# Side-chain replacements in a minibinder against a Rieske domain-containing protein

Strands and loops that expose backbone polar groups, hydrophobic side chains and charges of both signs pose a mixed chemical problem: a binder must cover nonpolar surface while compensating the polar groups from which it displaces water. The site considered here, on a Rieske domain-containing protein, was of this kind.

Target sequence: MPEKLIDAGEASALHPGKMQRFDFGGRRILLANVAGRICAVDDTCTHEDASLSSGVLEDVWVRCPLHGSRFNVCTGQALEEPAEENLRSYPVRIEGGRILIALPEGETP

Starting sequence of the 63-residue helical binder: SFKMAFTEVLRIAEEKGIKEAEKAVEEILKRMPNLSLEQRQMLWNAADEPNFGRELVKEVLAQ

Structure prediction before any mutation:
């Protein structure tokens, strides 16, 4: 499947245990550094307007600041059974020290 | 040996699942501490995103 790589900033600026929000084409993406692994998922919790990057990152799990639901920031999997929809996850490459997020060509502006 | 490590992680993810592949990545990173950030991220992609990992195979094997 052809994908475009979108530059989301410098990898060394996103320190282990930290999250940041990346906005691209009206899309909010959560970036997380989990013990040296850079991961990307939708920043919007399944509850409207909640920003997951404003929440708390515990290991690989982000906790929604509004409802406390947890999501795996690398796979998007919702932890709390059952109800929660998974977040979309985005493949990440690191090239030349830059974070590159893979998006299908039909989803770029 | 990075090529072999990458291919093995991808095989494990496809045959045994993501959790087993992630364990393999952790073991590889302990014995290969000098891998670049790019190479480490490629190993995690192979474990967690096997379709994306398969797209990277040509790059990894071509060096």
């Amino acid at each position: 499947m052809p994908e475009k790589l979108i530059d989301a900033g410098e990898a060394s600026a996103l320190h282990p245990g930290k999250m940041q929000r990346f906005d691209f084409g009206g899309r909010r993406i959560l970036l997380a550094n989990v013990a040296g692994r850079i991961c990307a998922v939708d920043d919007t919790c399944t509850h409207e307007d909640a920003s997951l990057s404003s929440g708390v990152l515990e290991d690989v799990w982000v906790r929604c600041p509004l409802h406390g639901s947890r999501f795996n920031v690398c796979t998007g999997q919702a932890l709390e059974e059952p109800a929660e929809e998974n977040l979309r996850s985005y493949p990440v490459r690191i090239e030349g020290g830059r974070i590159l997020i893979a998006l299908p060509e039909g989803e770029t502006p | 040996s990075f090529k072999m490590a990458f291919t093995e992680v991808l095989r494990i993810a496809e045959e045994k699942g993501i959790k087993e592949a992630e364990k393999a990545v952790e073991e590889i990173l302990k014995r290969m501490p000098n891998l670049s950030l790019e190479q480490r991220q490629m190993l995690w992609n192979a474990a967690d995103e096997p379709n994306f990992g398969r797209e990277l195979v040509k790059e990894v094997l071509a060096q």

All structures and binding effects described here were predicted, not measured. At each step, a script made one replacement in the working design, meaning the best binder up to that point.

## 1. E55Y

Binder E55, in helix 4, lay near the like charge of target E3. Replacement with tyrosine was predicted to make no appreciable difference to binding. Y55 only grazed target E3, and removing the possible repulsion seemed to offer little. E55 was retained.

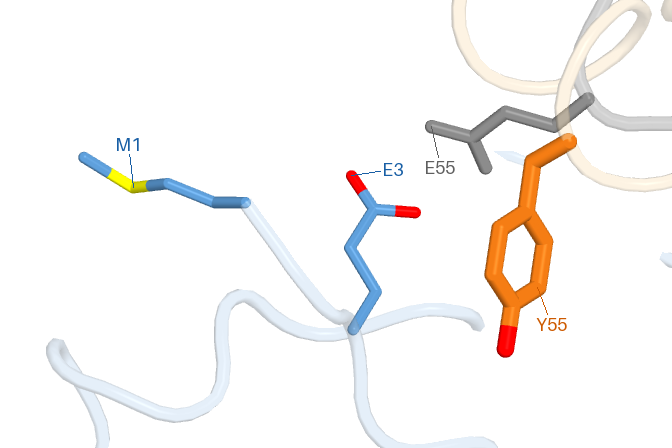
Binder replacement E55Y beside target M1 and E3, with the old side chain in gray, the new one in orange and target residues in blue. Each close-up shows one of several predicted models, with close polar atoms joined by dashes; the description keeps to bonds found in a majority of the models.

## 2. E38W

In helix 3, binder E38 formed a salt bridge with target R93, rested against I94 and lay near the acidic E95. With E38W introduced, predicted affinity fell. The variant could not be placed reliably on the target, so its contacts were uncertain. The bulky indole may have been hard to accommodate, and it was not adopted.

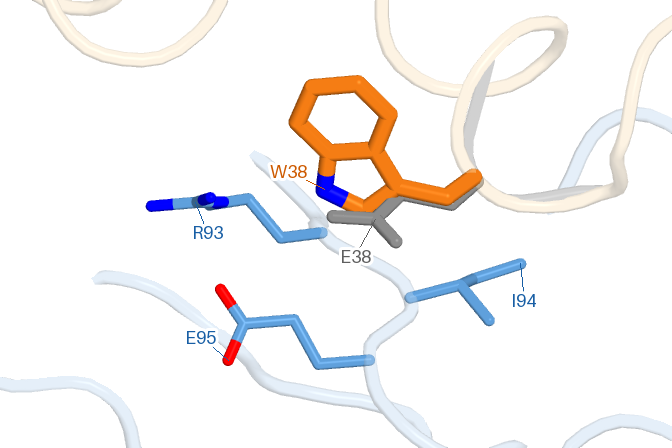
Binder replacement E38W, overlaid on the earlier design's pose, with target R93, I94 and E95.

## 3. L29I

Binder L29, in helix 2, had no persistent contact with the target. In the calculations, L29I appeared neutral for binding. Isoleucine also stayed off the interface, which probably explained the indifference to this conservative change. The working design kept leucine.

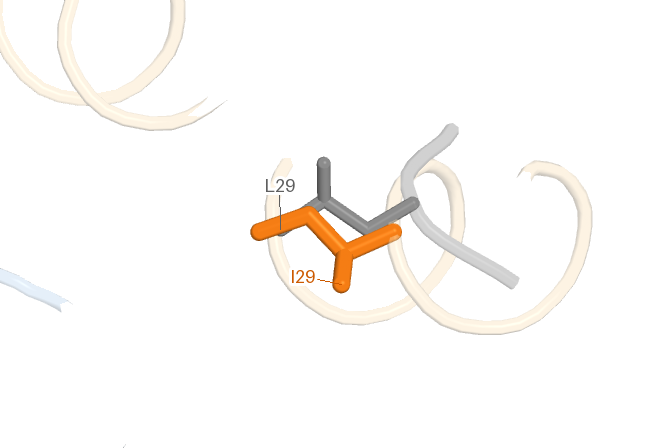
Binder replacement L29I, with no target residue near enough to be drawn.

## 4. E55F

Binder E55, the acidic neighbour of target E3, was replaced with phenylalanine. The variant was predicted to engage the target about as strongly as the working design did. F55 brushed target M1, while binder L37 lost its packing against target I94 and binder E38 no longer lay near target E95. These changes may have been minor or offsetting, and the replacement was set aside.

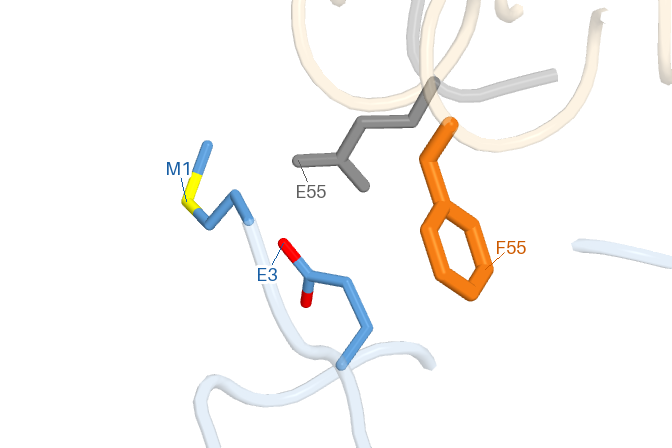
Binder replacement E55F with target M1 and E3.

## 5. Q41F

Binder Q41, in helix 3, hydrogen-bonded to the backbone of target I38 and nestled against I38, V92 and I94. Phenylalanine here made the design bind worse in the prediction. No dependable binding geometry emerged. A phenyl ring cannot reproduce the hydrogen bonding of an amide, so a backbone group probably lost its partner. Q41 stayed.

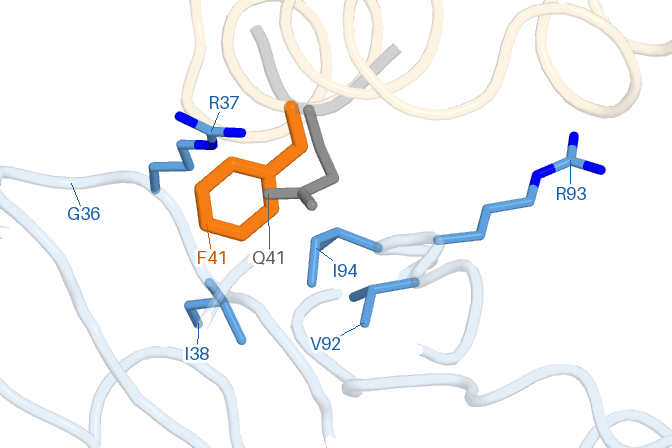
Binder replacement Q41F with target G36, R37, I38, V92, R93 and I94.

## 6. E49H

Binder E49, in the loop between helices 3 and 4, hydrogen-bonded to target S89 and lay against P91. With E49H introduced, computed affinity rose sharply. H49 lacked that hydrogen bond but packed along target S89, Y90 and P91, and binder E55 gained contact with target P2. The flat imidazole probably complemented this target loop better than a flexible, strongly hydrated glutamate. E49H entered the working design.

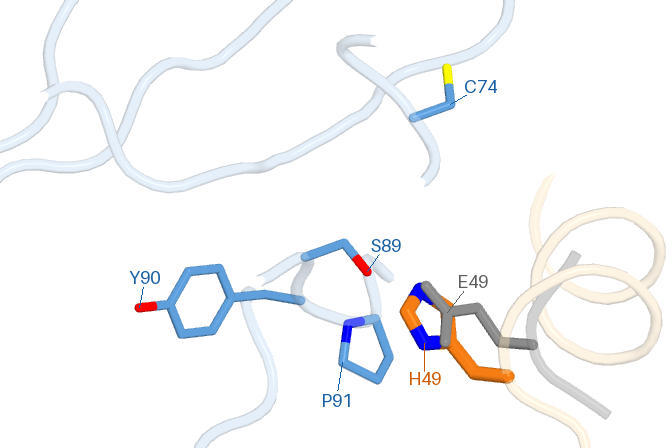
Binder replacement E49H with target C74, S89, Y90 and P91.

## 7. F52Y

In the working design, binder F52 of helix 4 sat against target E3, P91, R93 and A102. According to the modelling, F52Y appeared to strengthen binding. Y52 kept the same partners, while the salt bridge between binder E38 and target R93 disappeared, so the contacts did not explain the gain. A hydroxylated ring may have suited the partly polar surroundings. F52Y was carried forward with E49H.

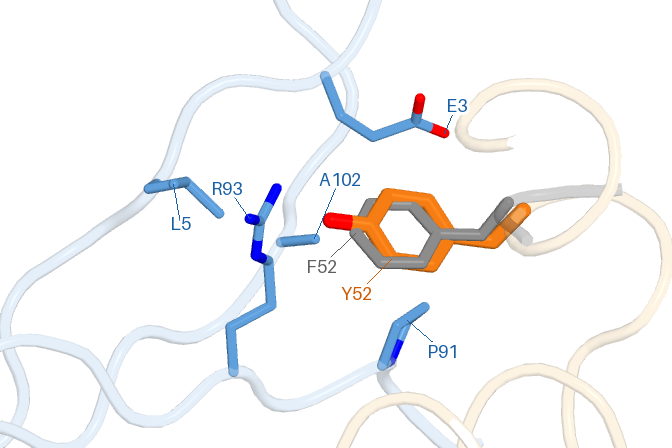
Binder replacement F52Y with target E3, L5, P91, R93 and A102.

## 8. E55D

Binder E55, still close to target E3, was shortened to aspartate. The E55D variant engaged the modelled target about as strongly as the working design did. D55 leaned on target P2 but remained near E3. The pairing of like charges thus persisted, and chain length seemed to matter little. The replacement was not kept.

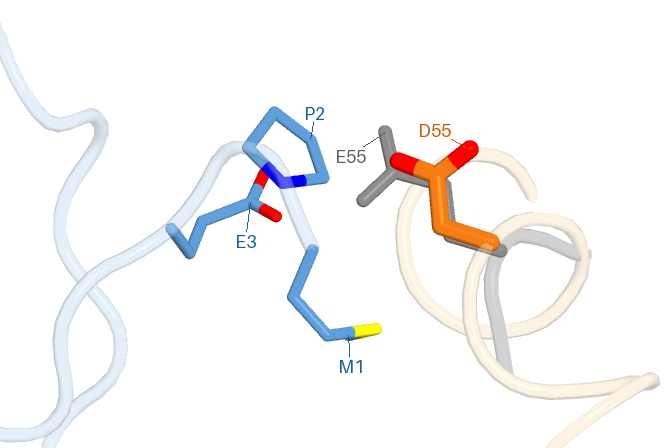
Binder replacement E55D with target M1, P2 and E3.

## 9. N45R

Binder N45, in helix 3, formed a hydrogen bond to the backbone of target V92. Arginine in its place was predicted to make binding much weaker. The variant had no reliable docked arrangement. Arginine was probably too long for a position where a short side chain already reached the target strand, and N45 was retained.

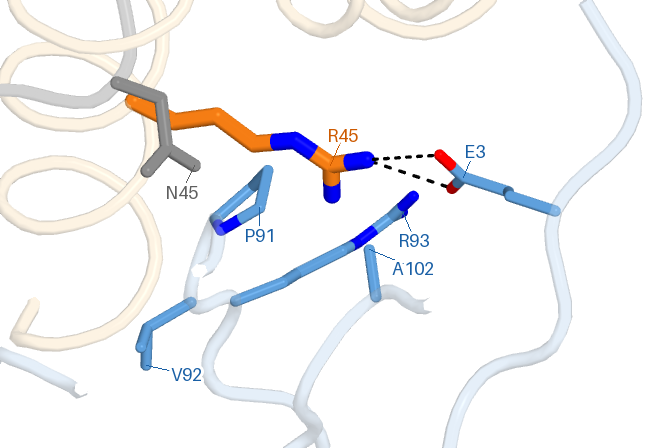
Binder replacement N45R with target E3, P91, V92, R93 and A102.

## 10. L56A

Binder L56, in helix 4, made only glancing contact with target R93. With L56A introduced, predicted affinity held steady. A56 had no consistent target partner, suggesting that the leucine had contributed little to the interface. The working design was unchanged.

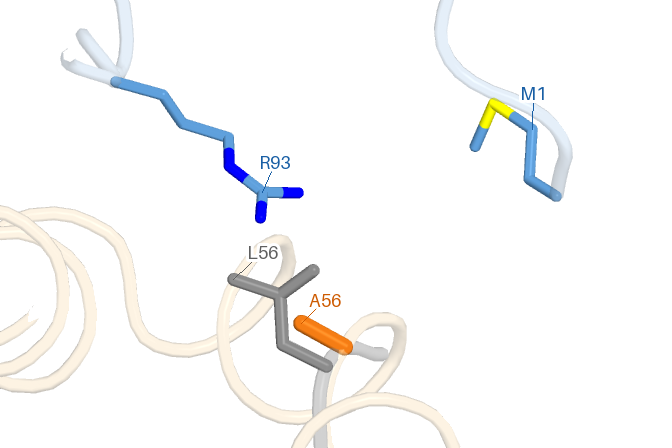
Binder replacement L56A with target M1 and R93.

## 11. D48N

At the end of helix 3, binder D48 formed a salt bridge with target R37. In the calculations, D48N appeared to improve binding. N48 only skimmed target R37, C74 and T75. Elsewhere, binder N45 gained packing against target P91, and binder Q41 lost contact with target R93. The acid may have been dispensable because binder E22 also paired with target R37, and a neutral amide may have let the helix settle more favorably. D48N joined the working design.

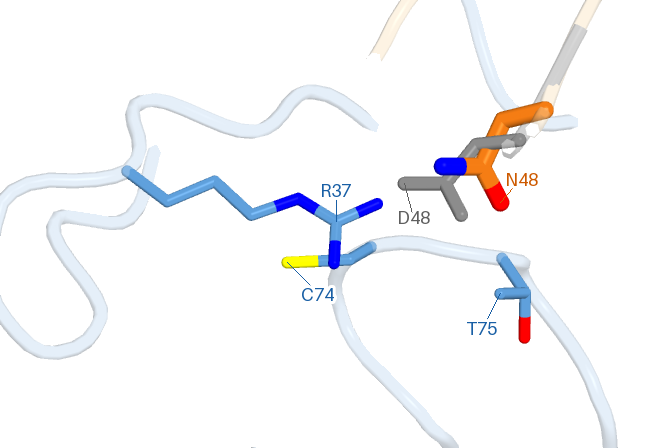
Binder replacement D48N with target R37, C74 and T75.

## 12. H49R

Binder H49, which lay along target S89, Y90 and P91, was replaced with arginine. The variant was predicted to engage the target far less strongly than the working design did. R49 nevertheless touched the same residues and added hydrogen bonds to target S89 and the backbone of S89 and Y90. Binder Q41 gained packing against target V92, and binder N48 a hydrogen bond to target R37.

However, binder L37, M42 and N45 lost their packing against target I94, R93 and P91, respectively. Accommodating the longer side chain probably disturbed the seating of helix 3, at a cost that the added bonds did not repay. H49 stayed.

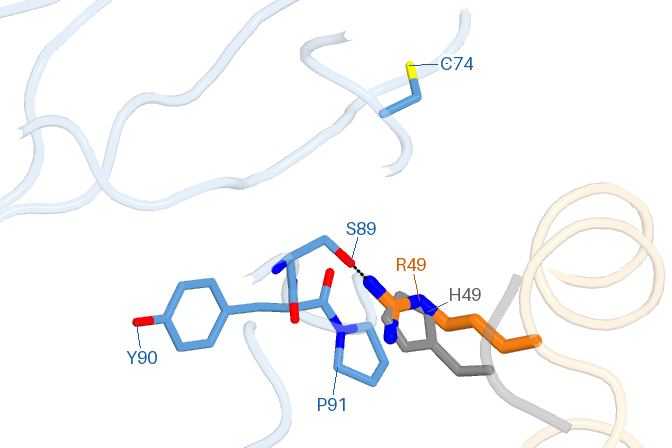
Binder replacement H49R with target C74, S89, Y90 and P91.

## 13. R31K

Binder R31, in helix 2, made no lasting contact with the target. Lysine there left predicted binding essentially as it was. K31 preserved the positive charge and likewise found no target partner, consistent with a position outside the interface. It was not carried forward.

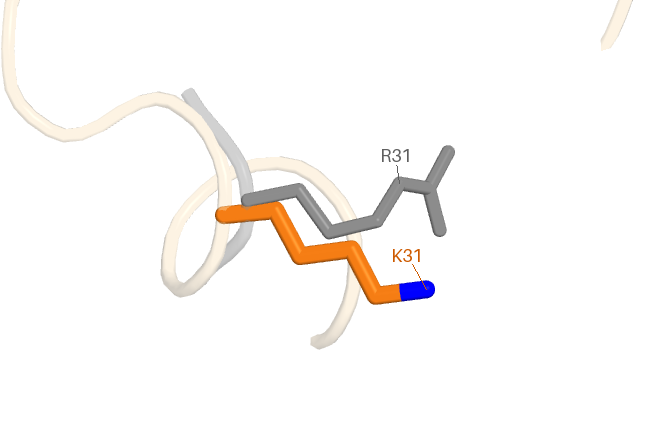
Binder replacement R31K, with no target residue within drawing range.

## 14. N45D

Binder N45 now rested on target P91 as well as hydrogen-bonding to the V92 backbone. With N45D introduced, computed affinity stayed about level. D45 preserved both interactions, and new hydrogen bonds linked binder N48 to target S89 and binder Y52 to target R93, without evident benefit. Aspartate and asparagine are similar in size and both accept hydrogen bonds, which may explain why this exchange was tolerated when arginine was not. The working design kept N45.

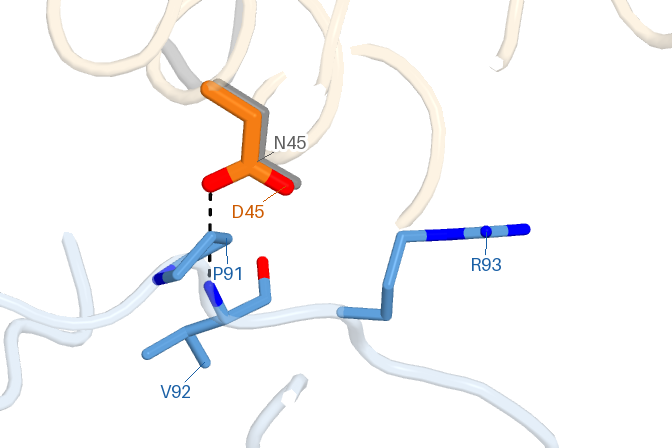
Binder replacement N45D with target P91, V92 and R93.

## 15. Q41K

At this stage, binder Q41 hydrogen-bonded to the backbone of target I38 and V92 and packed against I38 and I94. According to the modelling, Q41K appeared to compromise binding severely. No trustworthy placement of the variant was obtained. Glutamine can both donate and accept hydrogen bonds, whereas the lysine side chain only donates and is costly to bury. Together with Q41F, this suggested a need for the neutral amide, which was retained.

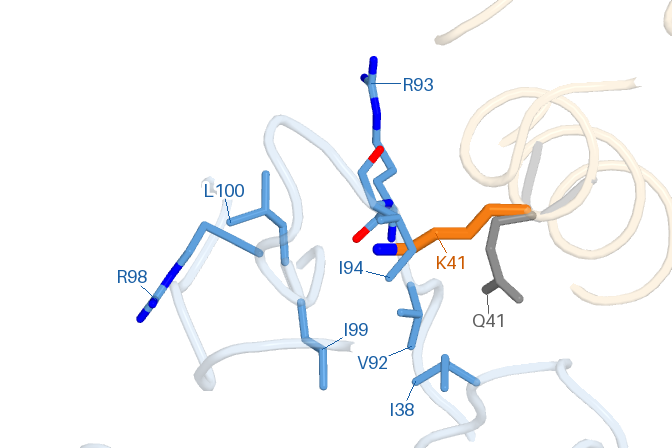
Binder replacement Q41K, overlaid on the earlier design's pose, with target residues including I38, V92, R93 and I94.

## 16. H49L

Leucine replaced binder H49, whose ring covered target S89, Y90 and P91. In the prediction, the variant engaged the target much more weakly than the working design did. L49 held no stable contact, and the binder shifted. Binder Y52 left target E3 and gained S89 and Y90, while binder N51 hydrogen-bonded to the backbone of target T75. Binder M42 and N45 lost their packing against target R93 and P91, respectively. Hydrophobicity alone seemed unable to substitute for the polar ring, and the variant was discarded.

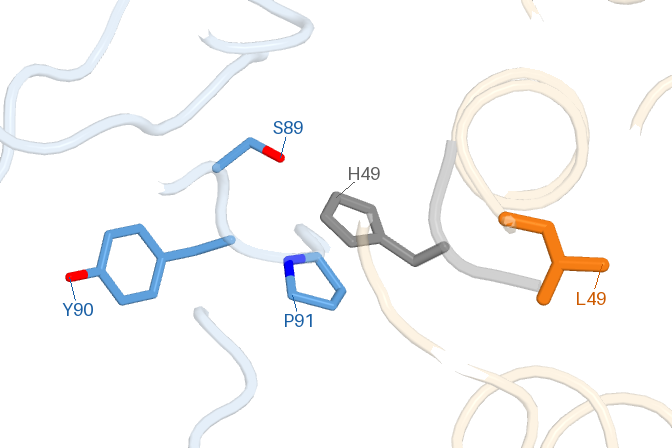
Binder replacement H49L with target S89, Y90 and P91.

## 17. E55L

Binder E55 remained beside the negative charge of target E3. Leucine at this position was predicted to make the design bind no differently. L55 lightly touched target M1 and E3, binder N48 gained a hydrogen bond to target S89, and binder E38 came near the like-charged target E95. As with the earlier replacements here, the position seemed too peripheral to matter much. E55 was kept.

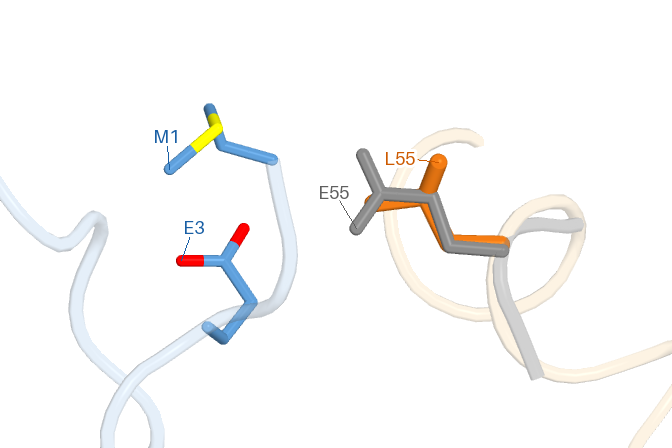
Binder replacement E55L with target M1 and E3.

## 18. H49N

Binder H49, in contact with the target loop from S89 to P91, was exchanged for asparagine. With H49N introduced, predicted affinity fell steeply. N49 reached only target P91. Binder Q41 lost its hydrogen bond to the target V92 backbone, binder M42 and N45 again lost their packing, and binder E38 approached target E95. Asparagine can mimic some of the hydrogen bonding of histidine but probably offered too little surface. The working design retained H49.

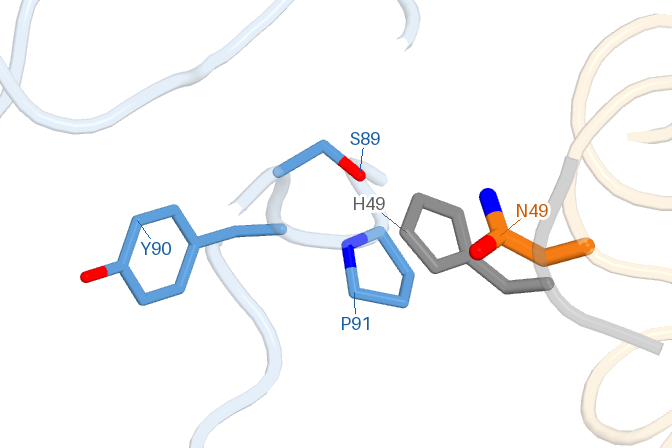
Binder replacement H49N with target S89, Y90 and P91.

## 19. L56Y

Binder L56 lay at the margin of contact with target R93. In the calculations, L56Y appeared to weaken binding. Y56 did pack against target R93, but the binder changed position. Binder Y52 gained a hydrogen bond to the target V92 backbone as binder Q41 lost its own, and binder M42 and N45 lost their packing against target R93 and P91. The larger ring probably gained its contact by displacing more useful ones, and it was not adopted.

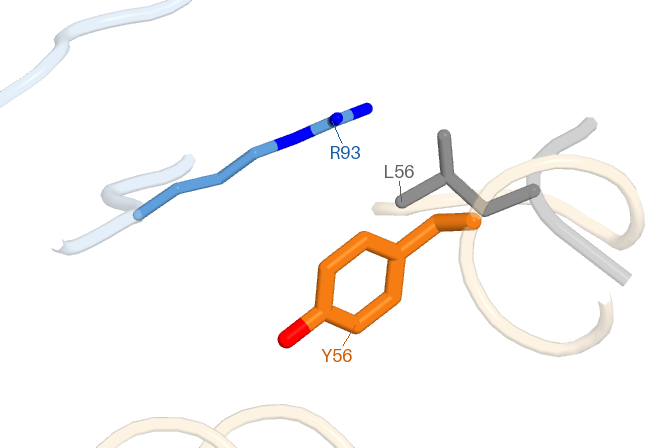
Binder replacement L56Y with target R93.

## The resulting design

The best design combined E49H, F52Y and D48N. It was predicted to bind far better than the starting design, and its interface was modelled with confidence.

Final sequence: SFKMAFTEVLRIAEEKGIKEAEKAVEEILKRMPNLSLEQRQMLWNAANHPNYGRELVKEVLAQ

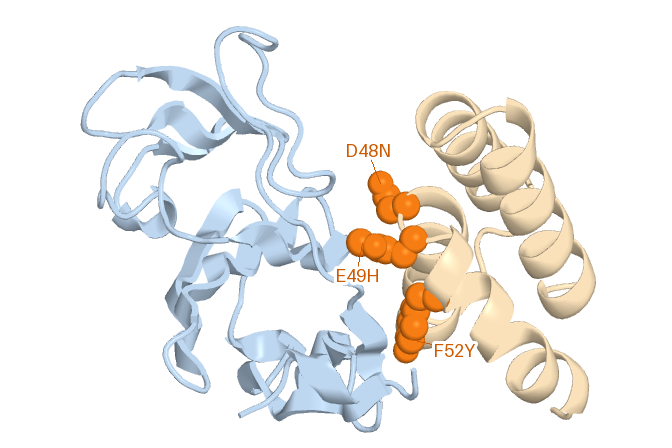
The whole final complex, with the target in pale blue, the binder in pale orange and the side chains that differ from the start as orange spheres.

## What the predictions favored at this site

The predictions favored a binder whose helix 3 met the target backbone through closely fitted polar side chains. At binder position 41, glutamine bonded to target I38 and V92 and was preferred to phenylalanine or lysine. At position 45, a short hydrogen-bonding residue, asparagine or aspartate, suited target V92, whereas arginine did not.

Rings were favored around target P91. Histidine at binder position 49 gave the largest predicted gain and far outperformed glutamate, arginine, leucine and asparagine. Tyrosine was preferred to phenylalanine at position 52, and nearby, neutral asparagine was preferred to aspartate at position 48. Around this centre, binder L37 and E38 rested on target I94, M42 on target R93 and W44 on target R37, while binder E22 and E59 formed salt bridges with target R37 and R93, respectively. Of these supporting positions, only 38 was varied.

The replacements tried at binder positions 29, 31 and 55 made little predicted difference, as did alanine at 56. The predictions argued against tryptophan at 38, tyrosine at 56 and, more generally, new contacts gained at the expense of the packing and backbone hydrogen bonds of helix 3.